# Mutating a three-helix minibinder against a bacterial DNA-binding protein

The target, a bacterial DNA-binding protein or one domain of it: MLTKEFAQRSGLSEKQVRKIVQHLEERGYHLNKTEYRGREATDFKEEDIELFQEITERVARTNSYDLAFEELEQEKDFLQVIVKEDKQHLPSDQQVPQLINELRNEINKMREERQMLGQMVSQVHQQQEELKALHTQLNQQLESNSKSLESLTAAQKEQSEQWSQTQQSIETQTKEQQALAQSIQNSEKKGFFQRLFGG

The 80-residue starting binder: GFKERMAKSRRLLLQLRLYARAHAPEGTEAIRRLEQQVIEASHALLMLSIQANAKSPEEYERLKAQAEQLHQRAEQQLQQ

Structure prediction before any mutation:
Amino acid sequence: MLTKEFAQRSGLSEKQVRKIVQHLEERGYHLNKTEYRGREATDFKEEDIELFQEITERVARTNSYDLAFEELEQEKDFLQVIVKEDKQHLPSDQQVPQLINELRNEINKMREERQMLGQMVSQVHQQQEELKALHTQLNQQLESNSKSLESLTAAQKEQSEQWSQTQQSIETQTKEQQALAQSIQNSEKKGFFQRLFGG
Amino acid sequence: GFKERMAKSRRLLLQLRLYARAHAPEGTEAIRRLEQQVIEASHALLMLSIQANAKSPEEYERLKAQAEQLHQRAEQQLQQ
Repeated sequence: MLTKEFAQRSGLSEKQVRKIVQHLEERGYHLNKTEYRGREATDFKEEDIELFQEITERVARTNSYDLAFEELEQEKDFLQVIVKEDKQHLPSDQQVPQLINELRNEINKMREERQMLGQMVSQVHQQQEELKALHTQLNQQLESNSKSLESLTAAQKEQSEQWSQTQQSIETQTKEQQALAQSIQNSEKKGFFQRLFGG
Repeated sequence: GFKERMAKSRRLLLQLRLYARAHAPEGTEAIRRLEQQVIEASHALLMLSIQANAKSPEEYERLKAQAEQLHQRAEQQLQQ
């Protein structure tokens, strides 16, 4: 049966069915094919209904096709029995040693990729530790600079207070000198202002 | 990438299982040993990839727990 009829019978949308087909084929599972209006189309069987419903339920629960298929593929023989066994295109006796060698090669490539990634992760962690040490050193320098700035601000404030006290003393002396000059000017007719500027 | 390598490994395992079921049932244990090696190698690579790519400690712990759960389920299914 084609996608539209299969979707109706399985209680799924045509979009869901096509998405599941895409994921099955990407993972290497073979689906029956037929010709429809000059194009290749998936020929669904009634046995596929339960499989597609189970896939859909797991996708809904995990919110991920990848996780759903990983769960199903860990369950013994479920997908392999339903999708492929009836096709009967088994590997030949001559092909089996090659398939075993290809599988061993894939295992070795995973181990090599892990080793390479592990070396890269170690290098990144070493760089991160060096950056943390530098960051700590910079924070210590910033804290020291902040304390130096506080000390300079306090010294500036103290100088400003000392200047204010000095100005007050000068004003007091100036008033005392003005009072003395006023006394003398009443006797000698000298202007106080000329003495202040003629100084 | 990882997904492509896993897909190829699954295809190869499936073909070997079909062959053993049809022609050489005594080879089922050898195939289970090869499957165990795929599971162990893929799990080791997946865990390191999660460590390298997780954006936060919370994401790392969540992904790690999911990967370990899937690994345990695969180990249990090999015993059947």

The site had two contrasting parts. Binder helices 1 and 2 lay along a hydrophobic stripe on a target helix, formed by Val96, Leu99, Ile100, Leu103, Ile107, Met110 and Leu117 and edged with charged residues. Binder helices 1 and 3 met a more polar surface, comprising target Arg27 to Tyr29 and an acidic stretch from Asp66 to Glu75. All structures and binding effects here were computed, so experiments might show something different. Each variant was built on the template, meaning the best design up to that point.

## 1. Y19W, S49E and A74V

Together, Y19W, S49E and A74V rendered the binder less sticky toward the target in the prediction. In helix 1, Trp19 kept the tyrosine's contacts with target Pro91 and Val96 and its hydrogen bond to Asp93, but no longer packed against that aspartate. In helix 2, Ser49 had grazed target Leu117, whereas Glu49 sat near the like-charged target Asp66. Val74 in helix 3 touched target Gln74, as alanine had. Repulsion and poorer packing were both plausible causes, and the starting design remained the template.

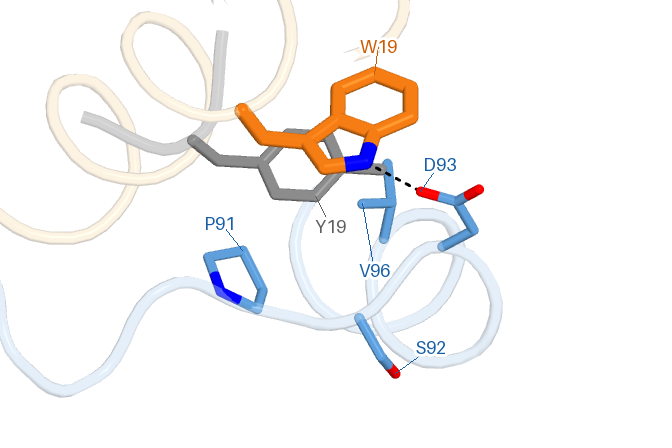
Y19W beside target Pro91, Asp93 and Val96, with the old side chain gray, the new one orange and target residues blue. The close-ups each come from a single predicted structure, whose polar contacts are dashed; some don't hold up in repeat predictions, and the text doesn't count them.

## 2. R11H, L14Q and Y19L

Introduced into helix 1, R11H, L14Q and Y19L gave a severely compromised predicted affinity. Binder Arg11 had rested on target Gly28, Leu14 on target Tyr29, and Tyr19 on the target patch around Asp93. The variant could not be placed reliably, so its contacts were unknown. Making position 14 polar while removing the ring and hydroxyl at 19 may have loosened two separate footholds. None was kept.

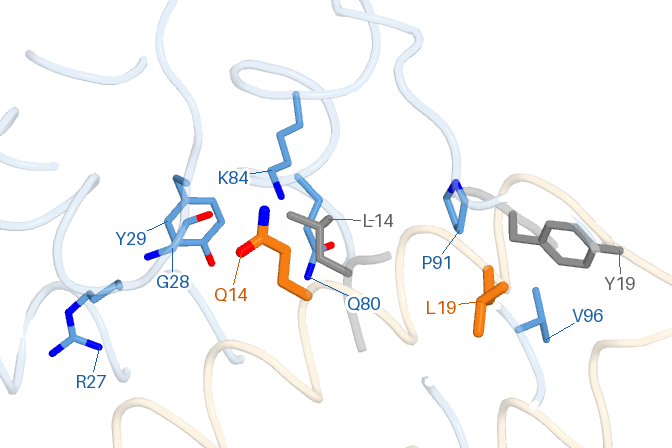
Y19L and L14Q laid onto the template's pose, near target Tyr29, Gln80, Pro91 and Val96.

## 3. R10E and R17Y

For R10E with R17Y, both in helix 1, the predicted call was reduced binding. Binder Arg10 had formed a salt bridge with target Glu73, despite lying near target Arg27, while binder Arg17 had no stable partner. Reversing a charge that faced an acidic surface seemed the likelier problem, but no trustworthy pose emerged to support this. Both were dropped.

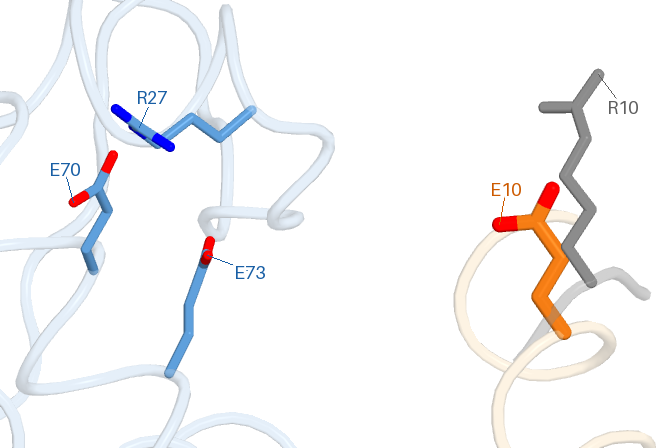
R10E with target Arg27, Glu70 and Glu73.

## 4. A22V

When A22V was introduced into the template, modelled binding held about steady. Ala22 in helix 1 had only brushed target Leu90, and the larger valine packed against it. Binder Leu18 also reached target Val83, but binder Ala7 left target Arg27. These small changes may have cancelled, and alanine stayed.

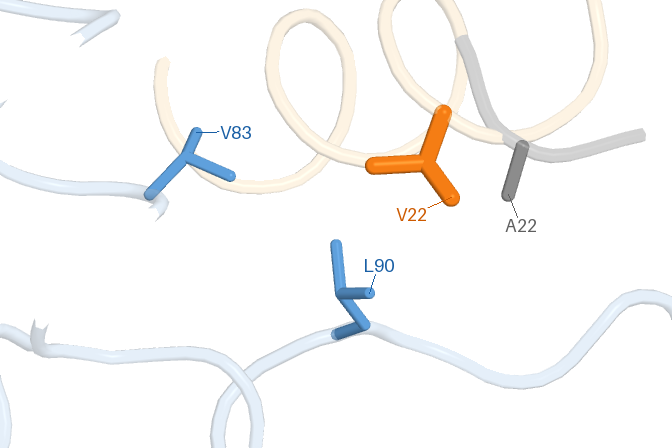
A22V with target Val83 and Leu90.

## 5. Q66E

Q66E made essentially no difference to predicted binding. Gln66 in helix 3 had skimmed target Leu67, and glutamate found no lasting contact. Some helix 1 contacts also disappeared, including the salt bridge from binder Lys3 to target Asp66, without evident cost. The template was unchanged.

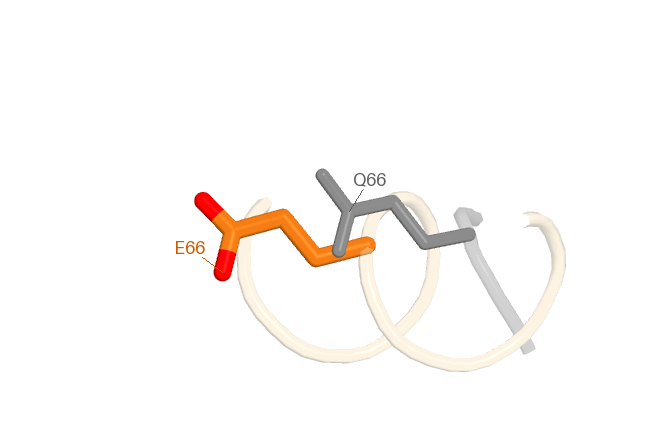
Q66E, with the old binder laid onto the new pose and no target residue near enough to draw.

## 6. Q66A

Q66A left the modelled binder about as sticky as before. Alanine gave up the glancing contact with target Leu67. Since neither adding a charge nor shortening the side chain mattered much, binder position 66 apparently contributed little in this template. Glutamine was retained.

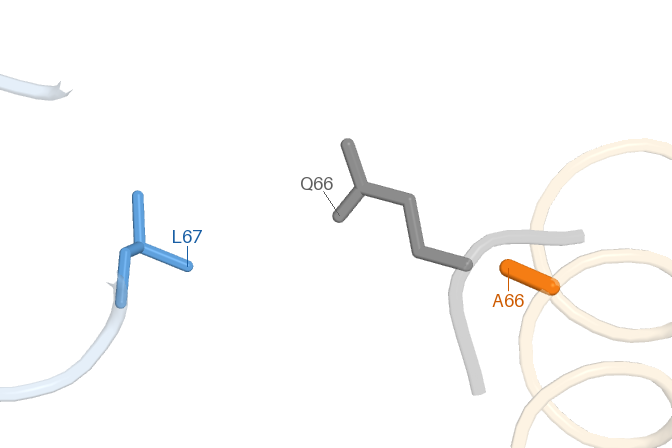
Q66A beside target Leu67.

## 7. M6F, R11N and L34F

The combination of M6F, R11N and L34F gave a much poorer computed affinity. Met6 in helix 1 and Leu34 in helix 2 had packed against target Met110 and Leu103, respectively, and binder Arg11 against target Gly28. Rigid rings may have fitted the stripe badly, or asparagine may have lacked arginine's reach. Without a dependable pose, neither idea could be checked, and the variant was discarded.

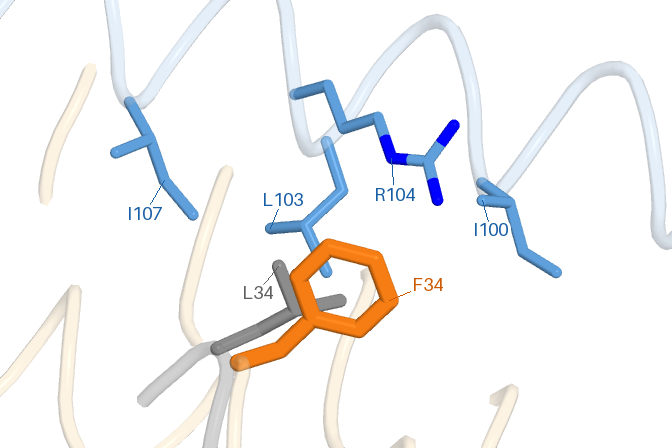
L34F among target Ile100, Leu103, Arg104 and Ile107.

## 8. A7V, L14M and S42L

The prediction for A7V, L14M and S42L was sharply reduced binding. In helix 1, Ala7 had sat against target Arg27 and Leu14 against target Tyr29, while Ser42 in helix 2 just reached target Met110. Enlarging two small interface residues could have caused crowding, although the variant's placement was too uncertain to tell. The template stood.

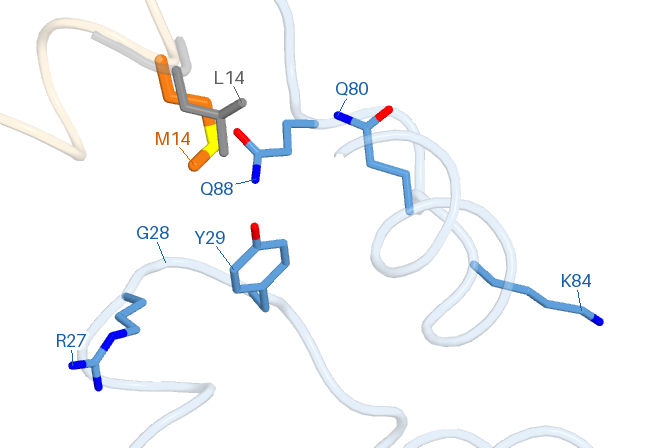
L14M near target Arg27, Gly28, Tyr29 and Gln80.

## 9. L18E and A74T

When L18E and A74T entered the template, predicted binding improved. Thr74 in helix 3 preserved alanine's packing against target Gln74 and added a hydrogen bond, chemistry well suited to an amide partner. Glu18 in helix 1 only grazed target Leu90, as leucine had. Elsewhere, binder Lys3 and Ala7 gained packing against target Arg27 and Tyr29, respectively, while some contacts with target Leu99 and Leu103 lapsed. Neither mutation was tested alone, and both passed into the new template.

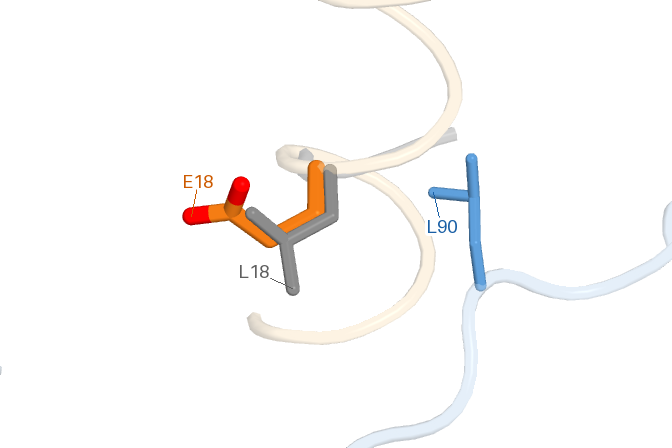
L18E near target Leu90, with the old binder laid onto the new pose.

## 10. F2W

F2W made modelled binding stronger. At the start of helix 1, Phe2 had packed against target Leu117, whereas tryptophan lightly touched target Asp66, Glu113 and Leu117. Binder Arg10 gained contact with target Gln74 but lost its salt bridge to Glu73. An indole might suit this boundary between charged and hydrophobic surface, but the contacts did not really explain the gain. Trp2 was carried forward.

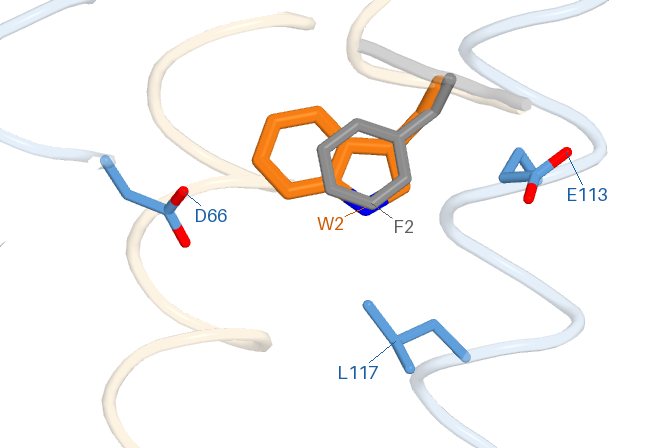
F2W with target Asp66, Glu113 and Leu117.

## 11. K64L and E68Q

K64L and E68Q rendered the binder far less sticky in the prediction. Neither helix 3 position held a steady target contact before or after. Binder Gln66 lost packing against target Leu67, and binder Arg5 gained it against target Glu106, hardly enough to explain the drop. The two charges may have supported the binder's own fold, and both were retained.

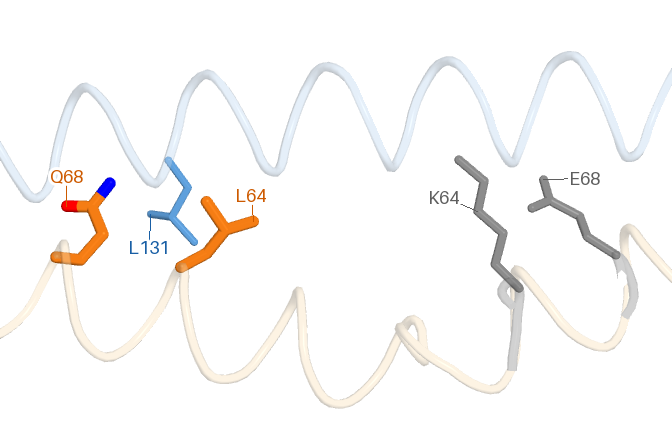
K64L and E68Q with target Leu131, the old binder laid onto the new pose.

## 12. A41L, Q51E and T74A

Introduced together, A41L, Q51E and T74A gave an improved predicted affinity. In helix 2, Ala41 had touched only target Met110, while leucine also reached Ile107 and Arg111, plausibly filling spare room along the stripe. Binder Glu51 kept glutamine's contact with target Val121 and added His125. Restoring binder Ala74 gave up threonine's hydrogen bond to target Gln74, but binder Arg10 regained its salt bridge to target Glu73, and binder Ser42 hydrogen-bonded to target Glu70. The credit could not be divided, and this variant became the template.

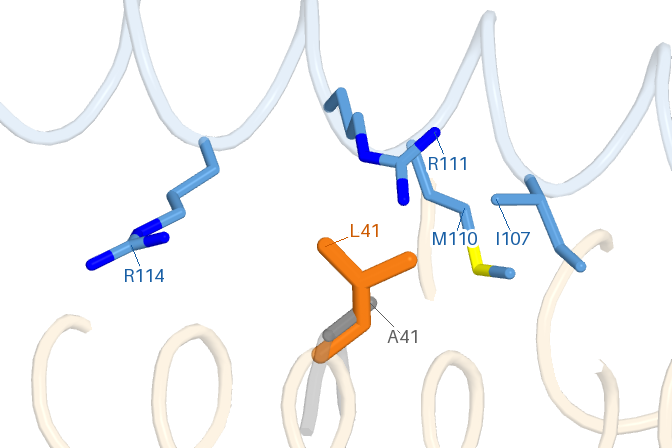
A41L among target Ile107, Met110, Arg111 and Arg114.

## 13. A7R and L16R

For A7R with L16R, both in helix 1, the computed call was much weaker binding. The pose shifted: Ala7 had contacted target Arg27 and Tyr29, but Arg7 met target Glu26. Likewise, Leu16 had lain on target Leu99 and Ile100, but Arg16 moved to target Pro91 and Val96. Long cationic side chains probably suited neither the hydrophobic stripe nor the space beside target Arg27. Neither was adopted.

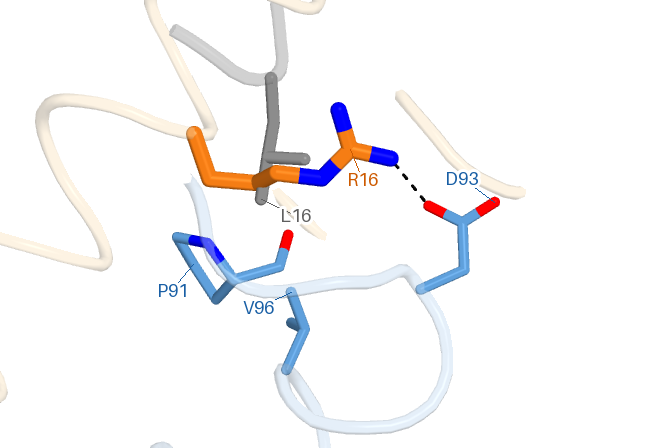
L16R near target Pro91, Asp93 and Val96, with the old binder laid onto the new pose.

## 14. E4S, L12I and E51I

E4S, L12I and E51I made predicted binding far weaker. In helix 1, Glu4 had packed against target Arg27 and Gly28, whereas serine merely brushed target Glu26. Binder Ile12 retained leucine's partners, target Leu99, Glu102 and Leu103, though β-branched residues are less comfortable in helices. Ile51 in helix 2 kept target Val121 but lost His125, and the salt bridge that binder Glu18 had by then formed with target Lys76 disappeared. Several losses may have added up, and the template was kept.

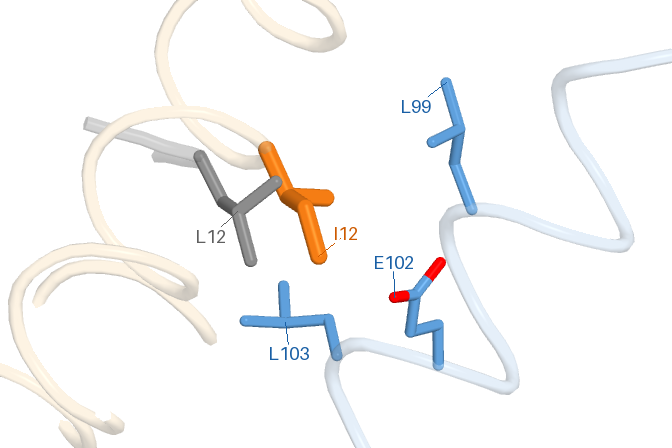
L12I with target Leu99, Glu102 and Leu103.

## 15. E4Y and Y19F

With E4Y and Y19F in the template's first helix, predicted binding held roughly steady. Tyr4 covered target Arg27 and Gly28, as glutamate had. Phe19 kept the packing against target Pro91, Asp93 and Val96 without the hydrogen bond. Packing may therefore have mattered more than charge or hydroxyl at these positions, unless the mutations offset each other. Neither was carried forward.

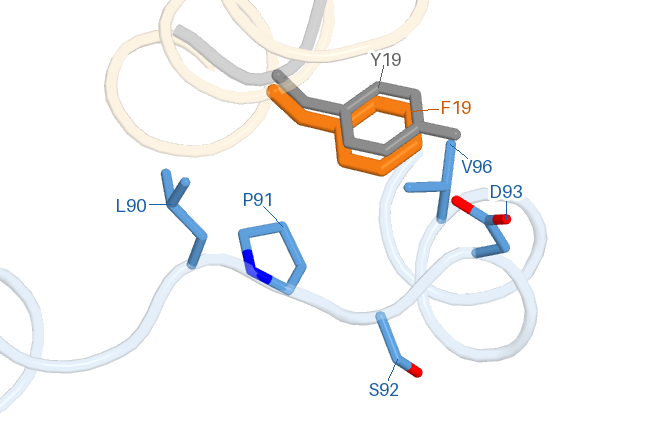
Y19F beside target Leu90, Pro91, Asp93 and Val96.

## The final design and what the target wanted

The best design overall was variant 12: GWKERMAKSRRLLLQLREYARAHAPEGTEAIRRLEQQVIELSHALLMLSIEANAKSPEEYERLKAQAEQLHQRAEQQLQQ

It carried F2W, L18E, A41L and Q51E, had a confidently modelled interface, and was predicted to bind far better than the start.

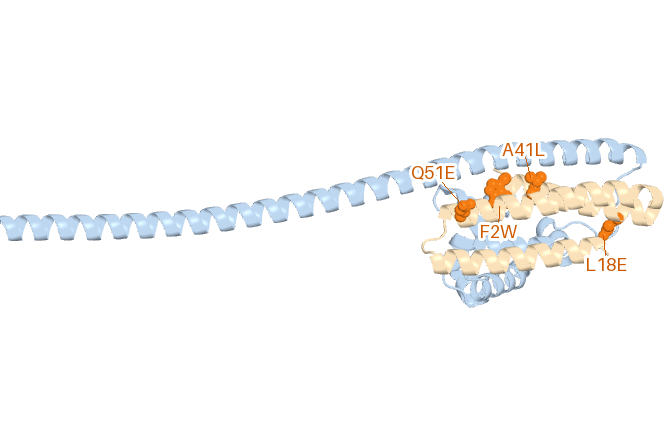
The final complex, with the target pale blue, the binder pale orange and side chains that differ from the start as orange spheres.

The predictions favored an aliphatic face against the target's stripe, supplied by binder Met6, Leu12, Leu13, Leu16, Leu34, Val38, Leu41, Leu45 and Leu48. Aromatic residues flanked it, with tryptophan preferred at binder position 2 and a six-membered ring apparently sufficient at 19.

Around that core, the favored design matched charges: binder Lys3, Arg5, Lys8 and Arg10 paired with target carboxylates, and binder Glu18 with target Lys76. Binder Glu51 extended the interface to target His125, while Ala7 and Ser42 in the binder stayed small.

The predictions argued against arginine at binder positions 7 and 16, acids at 10 and 49, phenylalanine at 6 and 34, and removing the charges at 64 and 68. Every variant that replaced binder Arg11 or Leu14 also fared much worse. Each of these warnings came from combined mutations, so none was established for a single residue.